Engineer: Which surface does this nanobody cover on its target, the tRNA pseudouridine(13) synthase TruD from Gammaproteobacteria?

Target: KAKPEHFKVVEELGYDFSGSGEQVMIRIRKTGENTSFVANELAKACGVKSKDVSWAGLKDRHAVTEHWLSVHMPQGKFPNLSLFLAQYPSIEVLAMQRHNKKLRPGDLRGNRFEVVLSEVTDVDDVLRRLAVVAQQGVPNY

Starting nanobody: QVQLVESGGALVQPGGSLRLSCAASGFTVSSYFIRWYRQAPGKEREWVAGMTQDESFTSYEDSVKGRFTISRDDARNTVYLQMNSLKPEDTAVYYCNVWISRQYWGQGTQVTVSS

Folding the sequences together gives this model.
């Protein structure tokens, strides 16, 4: 039997990074992981305190999520994440870039949702679930 | 336009070597985190290697560590994957990848390791 649905949440900040500065912007893809837990573990891997890692918004741990974390690392080198990635096979690093400002809550343009459906047997149920996903993709006012 | 073009894939015998190239245009390879991925028939795409802008961190998937080396030539704007001691399980289409404002992929280059 095919799996029912897959949910992916893709964060879009709506701006580009400066390429320099004391923040290391790290884009991750994670499956089934809590954002604050990942941020704390990333802080350990980078040799910084948890307060030095920030994000723009929490993501549902019951989805595949792509989003940014900012890590305050004024010392100029990118972090070595080899052990972190080995310890957390559910996490993939997609990008690392320098930036001159940390992320703050709400510092995003929005989220894009991708839903994979297979073996659909109840059209009304599928439509109700899609309506919920569509509302989550609307920016907060 | 951001473009990545892989080349160097070939049929080789076990124990052989290949060097793959990823020629980039529309961006400077030394400004971004560049990654190599591969996808074997019937399998999910898997990460193989990555290199940070300042080269302070190079990373490898466990099964290729010690056999594969990522490098780059900034003058040619090209990233390489040197593959030594090739095994049949290394057979796959190899892709390079960069994230700028979104992910960009090359078309891939086929590596086949067979007797």
């Amino acid at each position: 039997k095919a799996k029912p649905e897959h949910f992916k949440v893709v964060e879009e900040l709506g701006y580009d990074f400066s390429g320099s500065g004391e923040q290391v912007m790290i884009r991750i893809r994670k499956t089934g992981e809590n954002t604050s837990f990942v941020a704390n573990e990333l802080a350990k891997a980078c040799g910084v305190k948890s307060k030095d890692v920030s994000w723009a918004g929490l993501k549902d741990r019951h989805a595949v999520t792509e989003h940014w974390l900012s890590v305050h690392m004024p010392q100029g080198k990118f972090p070595n994440l080899s052990l972190f990635l080995a310890q957390y096979p559910s996490i993939e690093v997609l990008a690392m870039q320098r930036h001159n400002k940390k992320l703050r809550p709400g510092d995003l343009r929005g989220n894009r949702f991708e839903v994979v459906l297979s073996e659909v047997t109840d059209v009304d149920d599928v439509l109700r679930r899609l309506a919920v996903v569509a509302q989550q993709g609307v920016p907060n006012y | 336009q951001v473009q990545l073009v892989e080349s160097g894939g070939a049929l080789v015998q076990p124990g052989g070597s290949l060097r793959l190239s990823c020629a980039a245009s529309g961006f400077t390879v030394s400004s971004y985190f560049i990654r190599w991925y591969r996808q074997a028939p019937g399998k999910e795409r898997e990460w193989v290697a990555g290199m940070t802008q300042d080269e302070s961190f190079t990373s490898y998937e466990d099964s290729v560590k010690g056999r594969f080396t990522i490098s780059r030539d900034d003058a040619r704007n090209t990233v390489y994957l040197q593959m030594n001691s090739l095994k049949p399980e290394d057979t796959a289409v190899y892709y390079c990848n960069v994230w700028i404002s979104r992910q960009y992929w090359g078309q891939g280059t086929q590596v086949t390791v067979s007797s």

Analyst: It covers a patch of strands and a neighbouring loop. Numbering sequentially along each chain, the binder's F33 and R35 lie against the target's strand around L94, CDR2 meets the loop around F78, and the binder's W99 rests on the target's R27, W68 and A95. All structures and binding effects here are computed, not measured.

Engineer: How does F33->N in the binder look for binding?

Analyst: Poor: predicted binding deteriorates sharply. In CDR1, F33 lies across the target's V93, L94, A95 and M96, while the variant cannot be placed reliably. A small polar amide is probably a poor cover for that hydrophobic stretch.

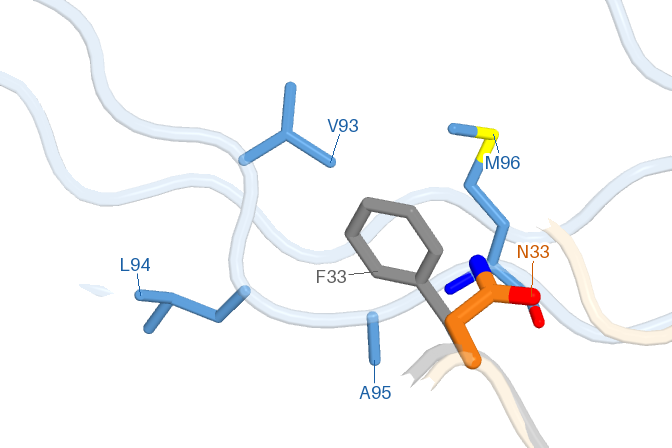
F33->N is overlaid on the earlier pose beside V93 to M96, with the old side chain gray, the new one orange and target residues blue. The close-ups each come from a single predicted structure, whose polar contacts are dashed; the text counts only contacts that most of the models share.

Engineer: What is your best estimate of whether S56->D strengthens, weakens or preserves binding?

Analyst: Weakens, by this estimate. Serine in CDR2 grazes the target's F78, whereas aspartate grazes K77 without forming a salt bridge. The binder's Y32 also loses the target's Q97, so the loops may shift.

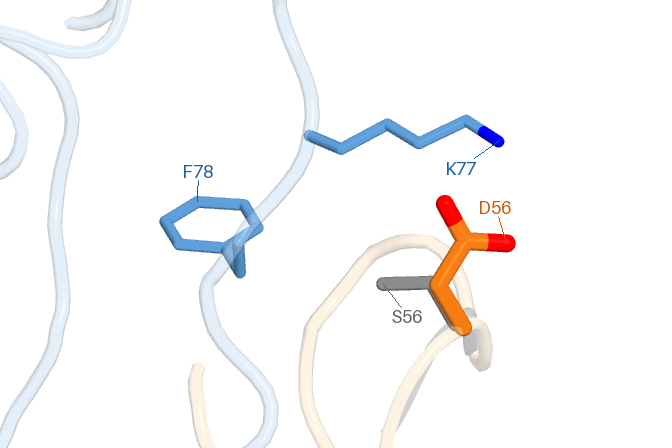
S56->D is shown near the target's K77 and F78.

Engineer: What does Y32->T + F57->Y do to the strength of the complex?

Analyst: It is predicted to weaken it greatly. In the reference, still the starting design, Y32 in CDR1 touches the target's Q97, and F57 in CDR2 sits against N80, L81, S82 and M96. The variant has no dependable pose, and either mutation could be responsible.

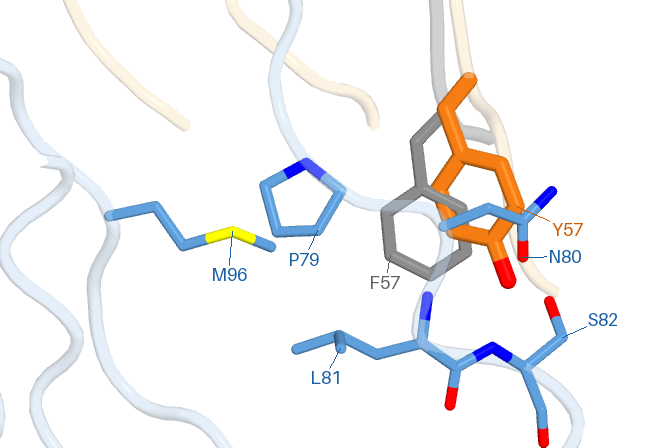
F57->Y is overlaid on the earlier pose by the target's P79 to S82 and M96.

Engineer: Does Y32->R + F57->Y weaken or strengthen the association?

Analyst: It weakens it greatly in the prediction, again leaving the pose uncertain. The shared tyrosine at 57 might push a hydroxyl into a snug site, but both pairs also remove the ring at 32, so neither cause is isolated.

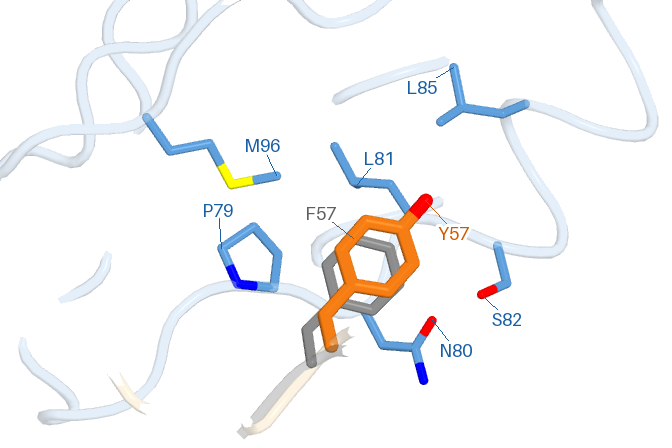
F57->Y is shown with the target's P79 to S82, L85 and M96.

Engineer: How does S56->K look?

Analyst: Poor, with much worse predicted binding. Serine's light touch on the target's F78 gives way to no reliable placement. Repulsion from the target's K77 is conceivable, but aspartate also loses, so this position may simply prefer a small, neutral residue.

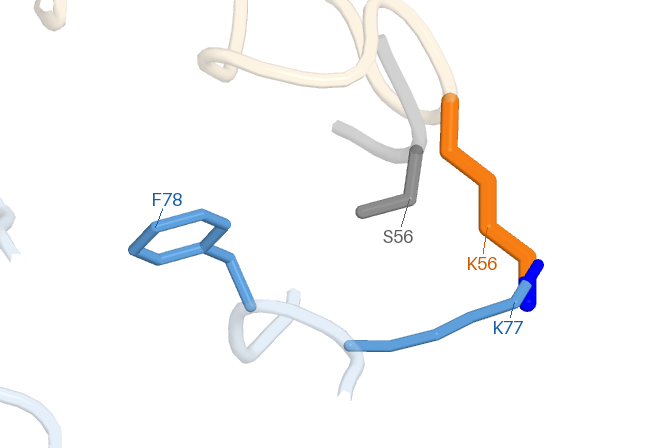
S56->K is overlaid on the earlier pose near the target's K77 and F78.

Engineer: Would you estimate that D54->E strengthens, weakens or preserves binding?

Analyst: Weakens, by this estimate, and severely. D54 in CDR2 only brushes the target's G76, K77 and F78, yet glutamate leaves no convincing pose. Those contacts hardly explain it, though the shorter side chain might help shape the CDR2 turn.

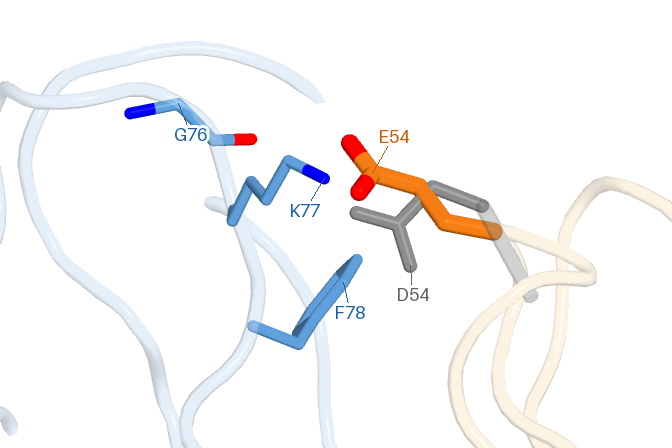
D54->E is overlaid on the earlier pose beside the target's G76, K77 and F78.

Engineer: What does F33->Y + F57->S do to the complex?

Analyst: It strengthens it in the prediction and becomes the reference. Y33 keeps phenylalanine's contacts along the target's V93 to M96. S57 gives up the ring's broad coverage, but still touches the target's N80 and hydrogen bonds to the P79 backbone.

The binder's W47, S59 and W99 gain packing on the target's L85, S82 and L94 respectively, while its Y32 and Y37 lose packing on Q97 and E92. A smaller residue at 57 may let the binder settle differently, but neither mutation can be credited alone.

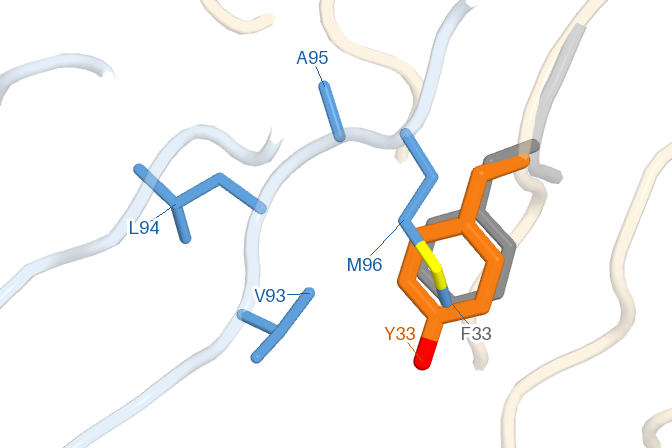
F33->Y is shown against the target's V93 to M96.

Engineer: Does Y32->E weaken or strengthen the association?

Analyst: It is expected to weaken it greatly. Y32 now scarcely reaches the target's Q97, so that contact does little to explain why glutamate has no trustworthy pose. Perhaps the ring supports CDR1, which would also fit both earlier failures involving this position.

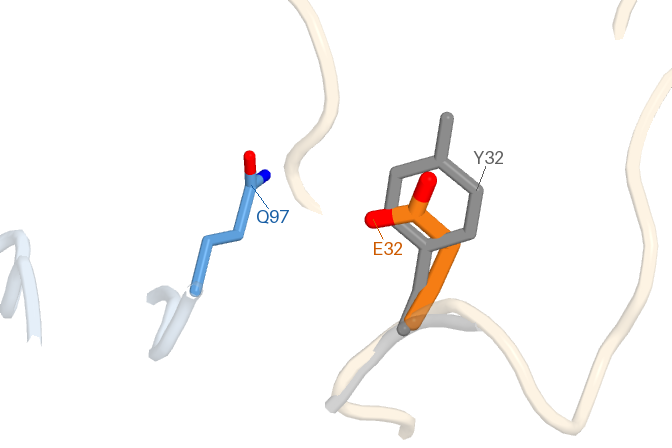
Y32->E is overlaid on the earlier pose near the target's Q97.

Engineer: How does Y33->N + Q53->N look for binding?

Analyst: Poor: predicted binding falls steeply, and the placement is uncertain. The pair removes the ring over the target's V93 to M96 and shortens Q53, a CDR2 residue that touches the target's F78 and hydrogen bonds to the M96 backbone. Asparagine at 33 fares badly alone in an earlier round, so it may suffice here.

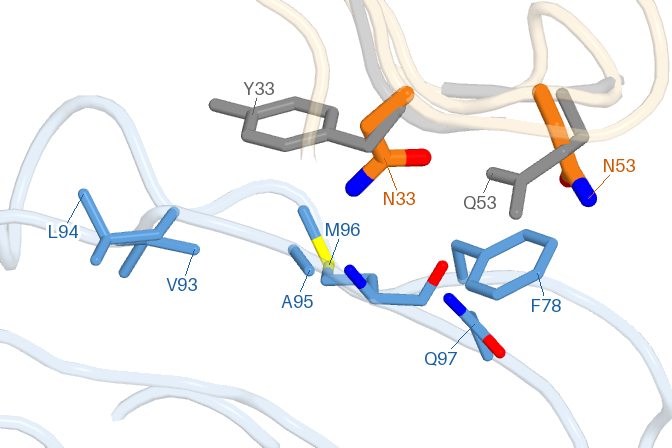
Y33->N + Q53->N is overlaid on the earlier pose by the target's F78 and V93 to Q97.

Engineer: What is your best estimate for Q53->A + W99->Y?

Analyst: Binding is roughly preserved, by this estimate, and the reference stays. Alanine loses the bond to the target's M96 and only skims F78. In CDR3, Y99 keeps tryptophan's packing on the target's R27, W68, L94 and A95 and adds a hydrogen bond to R27.

The binder's S56 gains contact with the target's K77 and a bond to the F78 backbone, while its Y37 loses a bond to E92. Gains and losses may cancel.

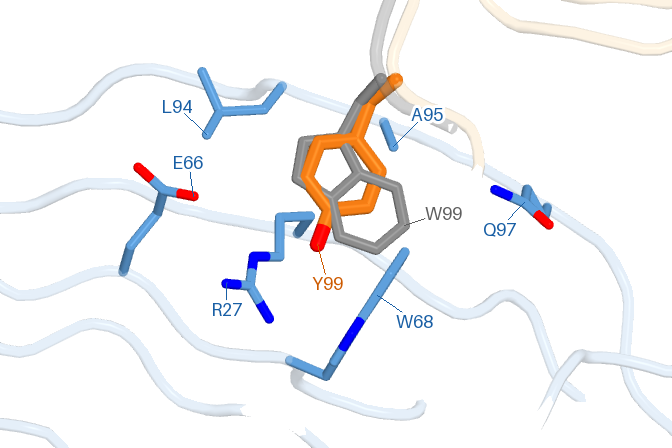
W99->Y is shown among the target's R27, W68, L94 and A95.

Engineer: What does T52->I do to the strength of the complex?

Analyst: It weakens it, as modelled. Threonine in CDR2 touches the target's F78 and M96, but isoleucine keeps only M96, and the binder's W99 loses L94. New hydrogen bonds from the binder's S57 to N80 and its I100 backbone to Q97 apparently don't compensate. The site may need threonine's size or hydroxyl.

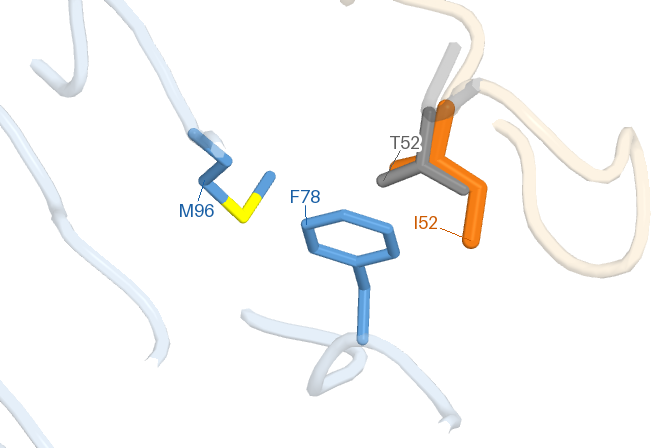
T52->I is shown beside the target's F78 and M96.

Engineer: Does S59->R weaken or strengthen the association?

Analyst: The prediction is that it weakens it. Serine in CDR2 touches the target's S82. Arginine reaches L85 as well, but the binder's framework residue W47 loses L85, so a good hydrophobic contact may be displaced. The binder's Y32 and the backbones of its W99 and I100 all gain contact with the target's Q97, without a net benefit.

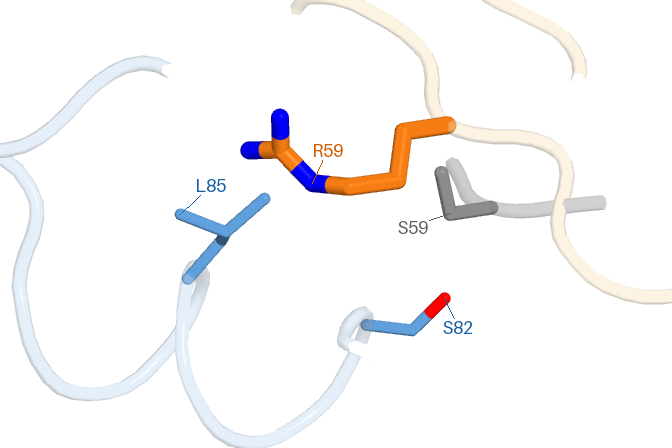
S59->R is shown with the target's S82 and L85.

Engineer: How does Q103->E look?

Analyst: Promising: predicted binding improves, and this becomes the reference. Glutamine in CDR3 rests on the target's L94, while glutamate instead forms a salt bridge with R29. That attraction presumably outweighs the like charge of the target's nearby E66.

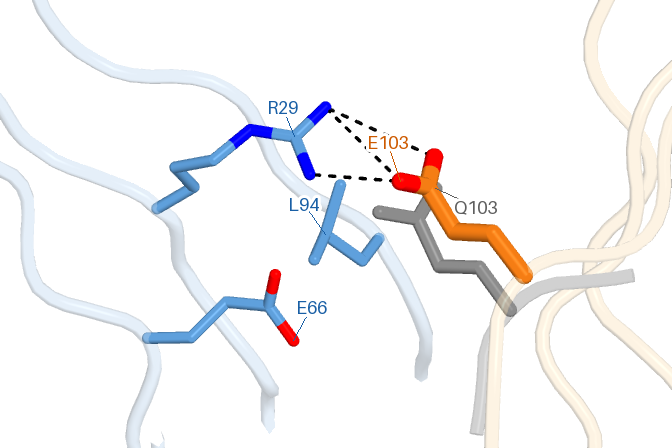
Q103->E is shown with the target's R29, E66 and L94.

Engineer: By your estimate, does D54->S strengthen, weaken or preserve binding?

Analyst: Weakens, by this estimate. D54 now lies against the target's F78, whereas serine makes no lasting contact, and the binder's S57 loses its bonds to the target's P79 and N80 backbone. With glutamate also losing, aspartate's particular geometry seems to hold CDR2 in place.

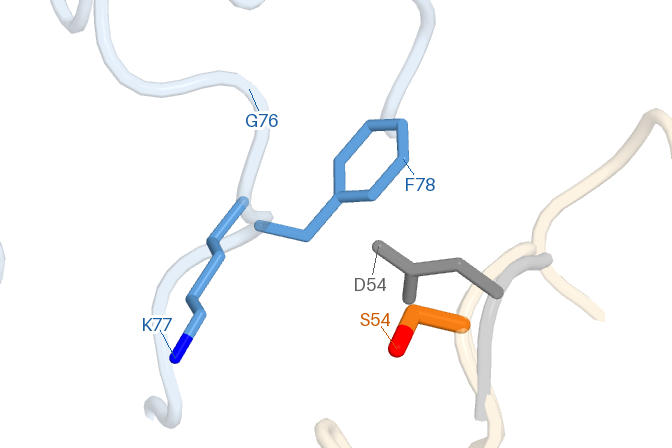
D54->S is shown near the target's G76, K77 and F78.

Engineer: What does R102->E do to the complex?

Analyst: Nothing notable is predicted, so it is not kept. Neither side chain at this CDR3 position engages the target steadily, which probably explains why reversing the charge matters so little.

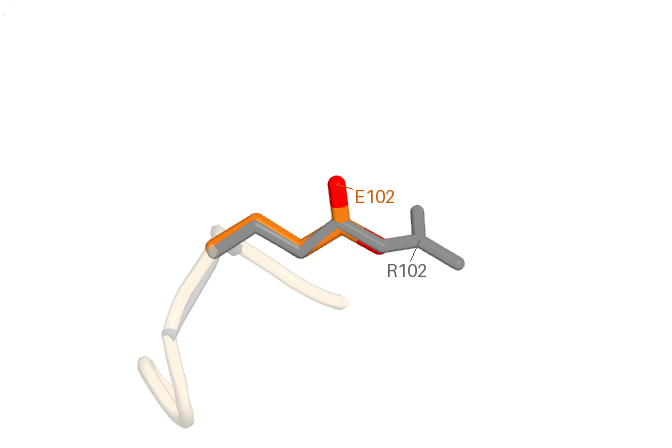
R102->E is shown with no target residue close enough to draw.

Engineer: Does W99->M weaken or strengthen the association?

Analyst: It is predicted to weaken it. Methionine keeps the target's R27, L94 and A95 but loses W68. Tryptophan and tyrosine both reach W68, suggesting that an aromatic ring fills this site better.

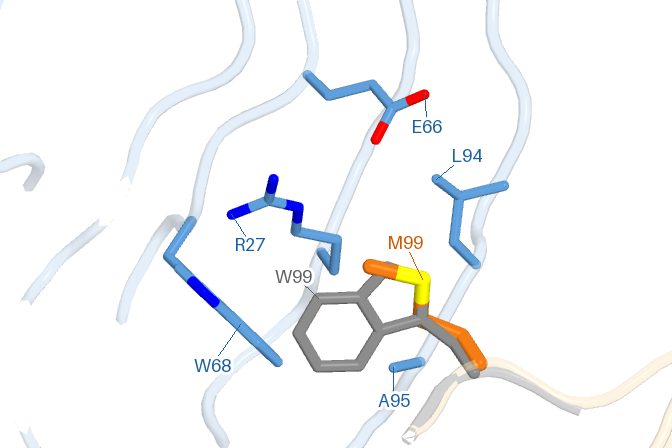
W99->M is shown among the target's R27, W68, L94 and A95.

Engineer: Which design comes out best overall?

Analyst: The one carrying F33->Y + F57->S + Q103->E. Its predicted binding is far better than the start's, with moderate confidence in the modelled interface.

Final nanobody: QVQLVESGGALVQPGGSLRLSCAASGFTVSSYYIRWYRQAPGKEREWVAGMTQDESSTSYEDSVKGRFTISRDDARNTVYLQMNSLKPEDTAVYYCNVWISREYWGQGTQVTVSS

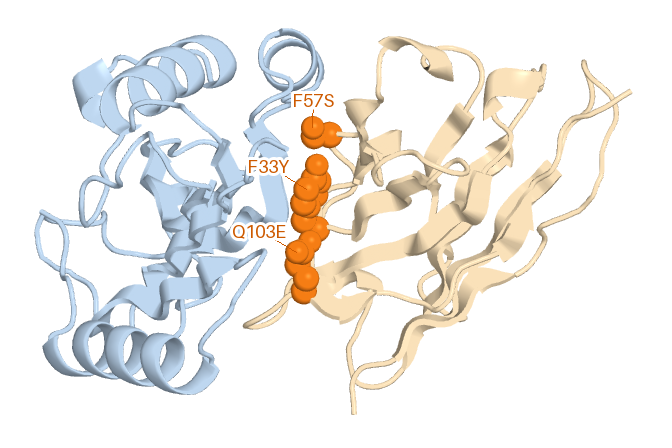
The whole final complex shows the target in pale blue, the binder in pale orange and the changed side chains as orange spheres.

Engineer: So what does this target want from a binder?

Analyst: The predictions favor an aromatic at binder position 33 over the target's V93 to M96, another at 99 reaching W68, and glutamate at 103 facing R29. The binder's R35, Y37 and W47 also contact the target's L94, E92 and L85 respectively, though their replacement is untested.

Along the target's F78 to S82, they favor compact polar binder residues: T52, D54, S56, S59 and, at least alongside Y33, S57. They argue against asparagine at 33, methionine at 99, giving up Y32, lengthening or shortening D54, and placing bulkier or charged side chains at 52, 56 or 59.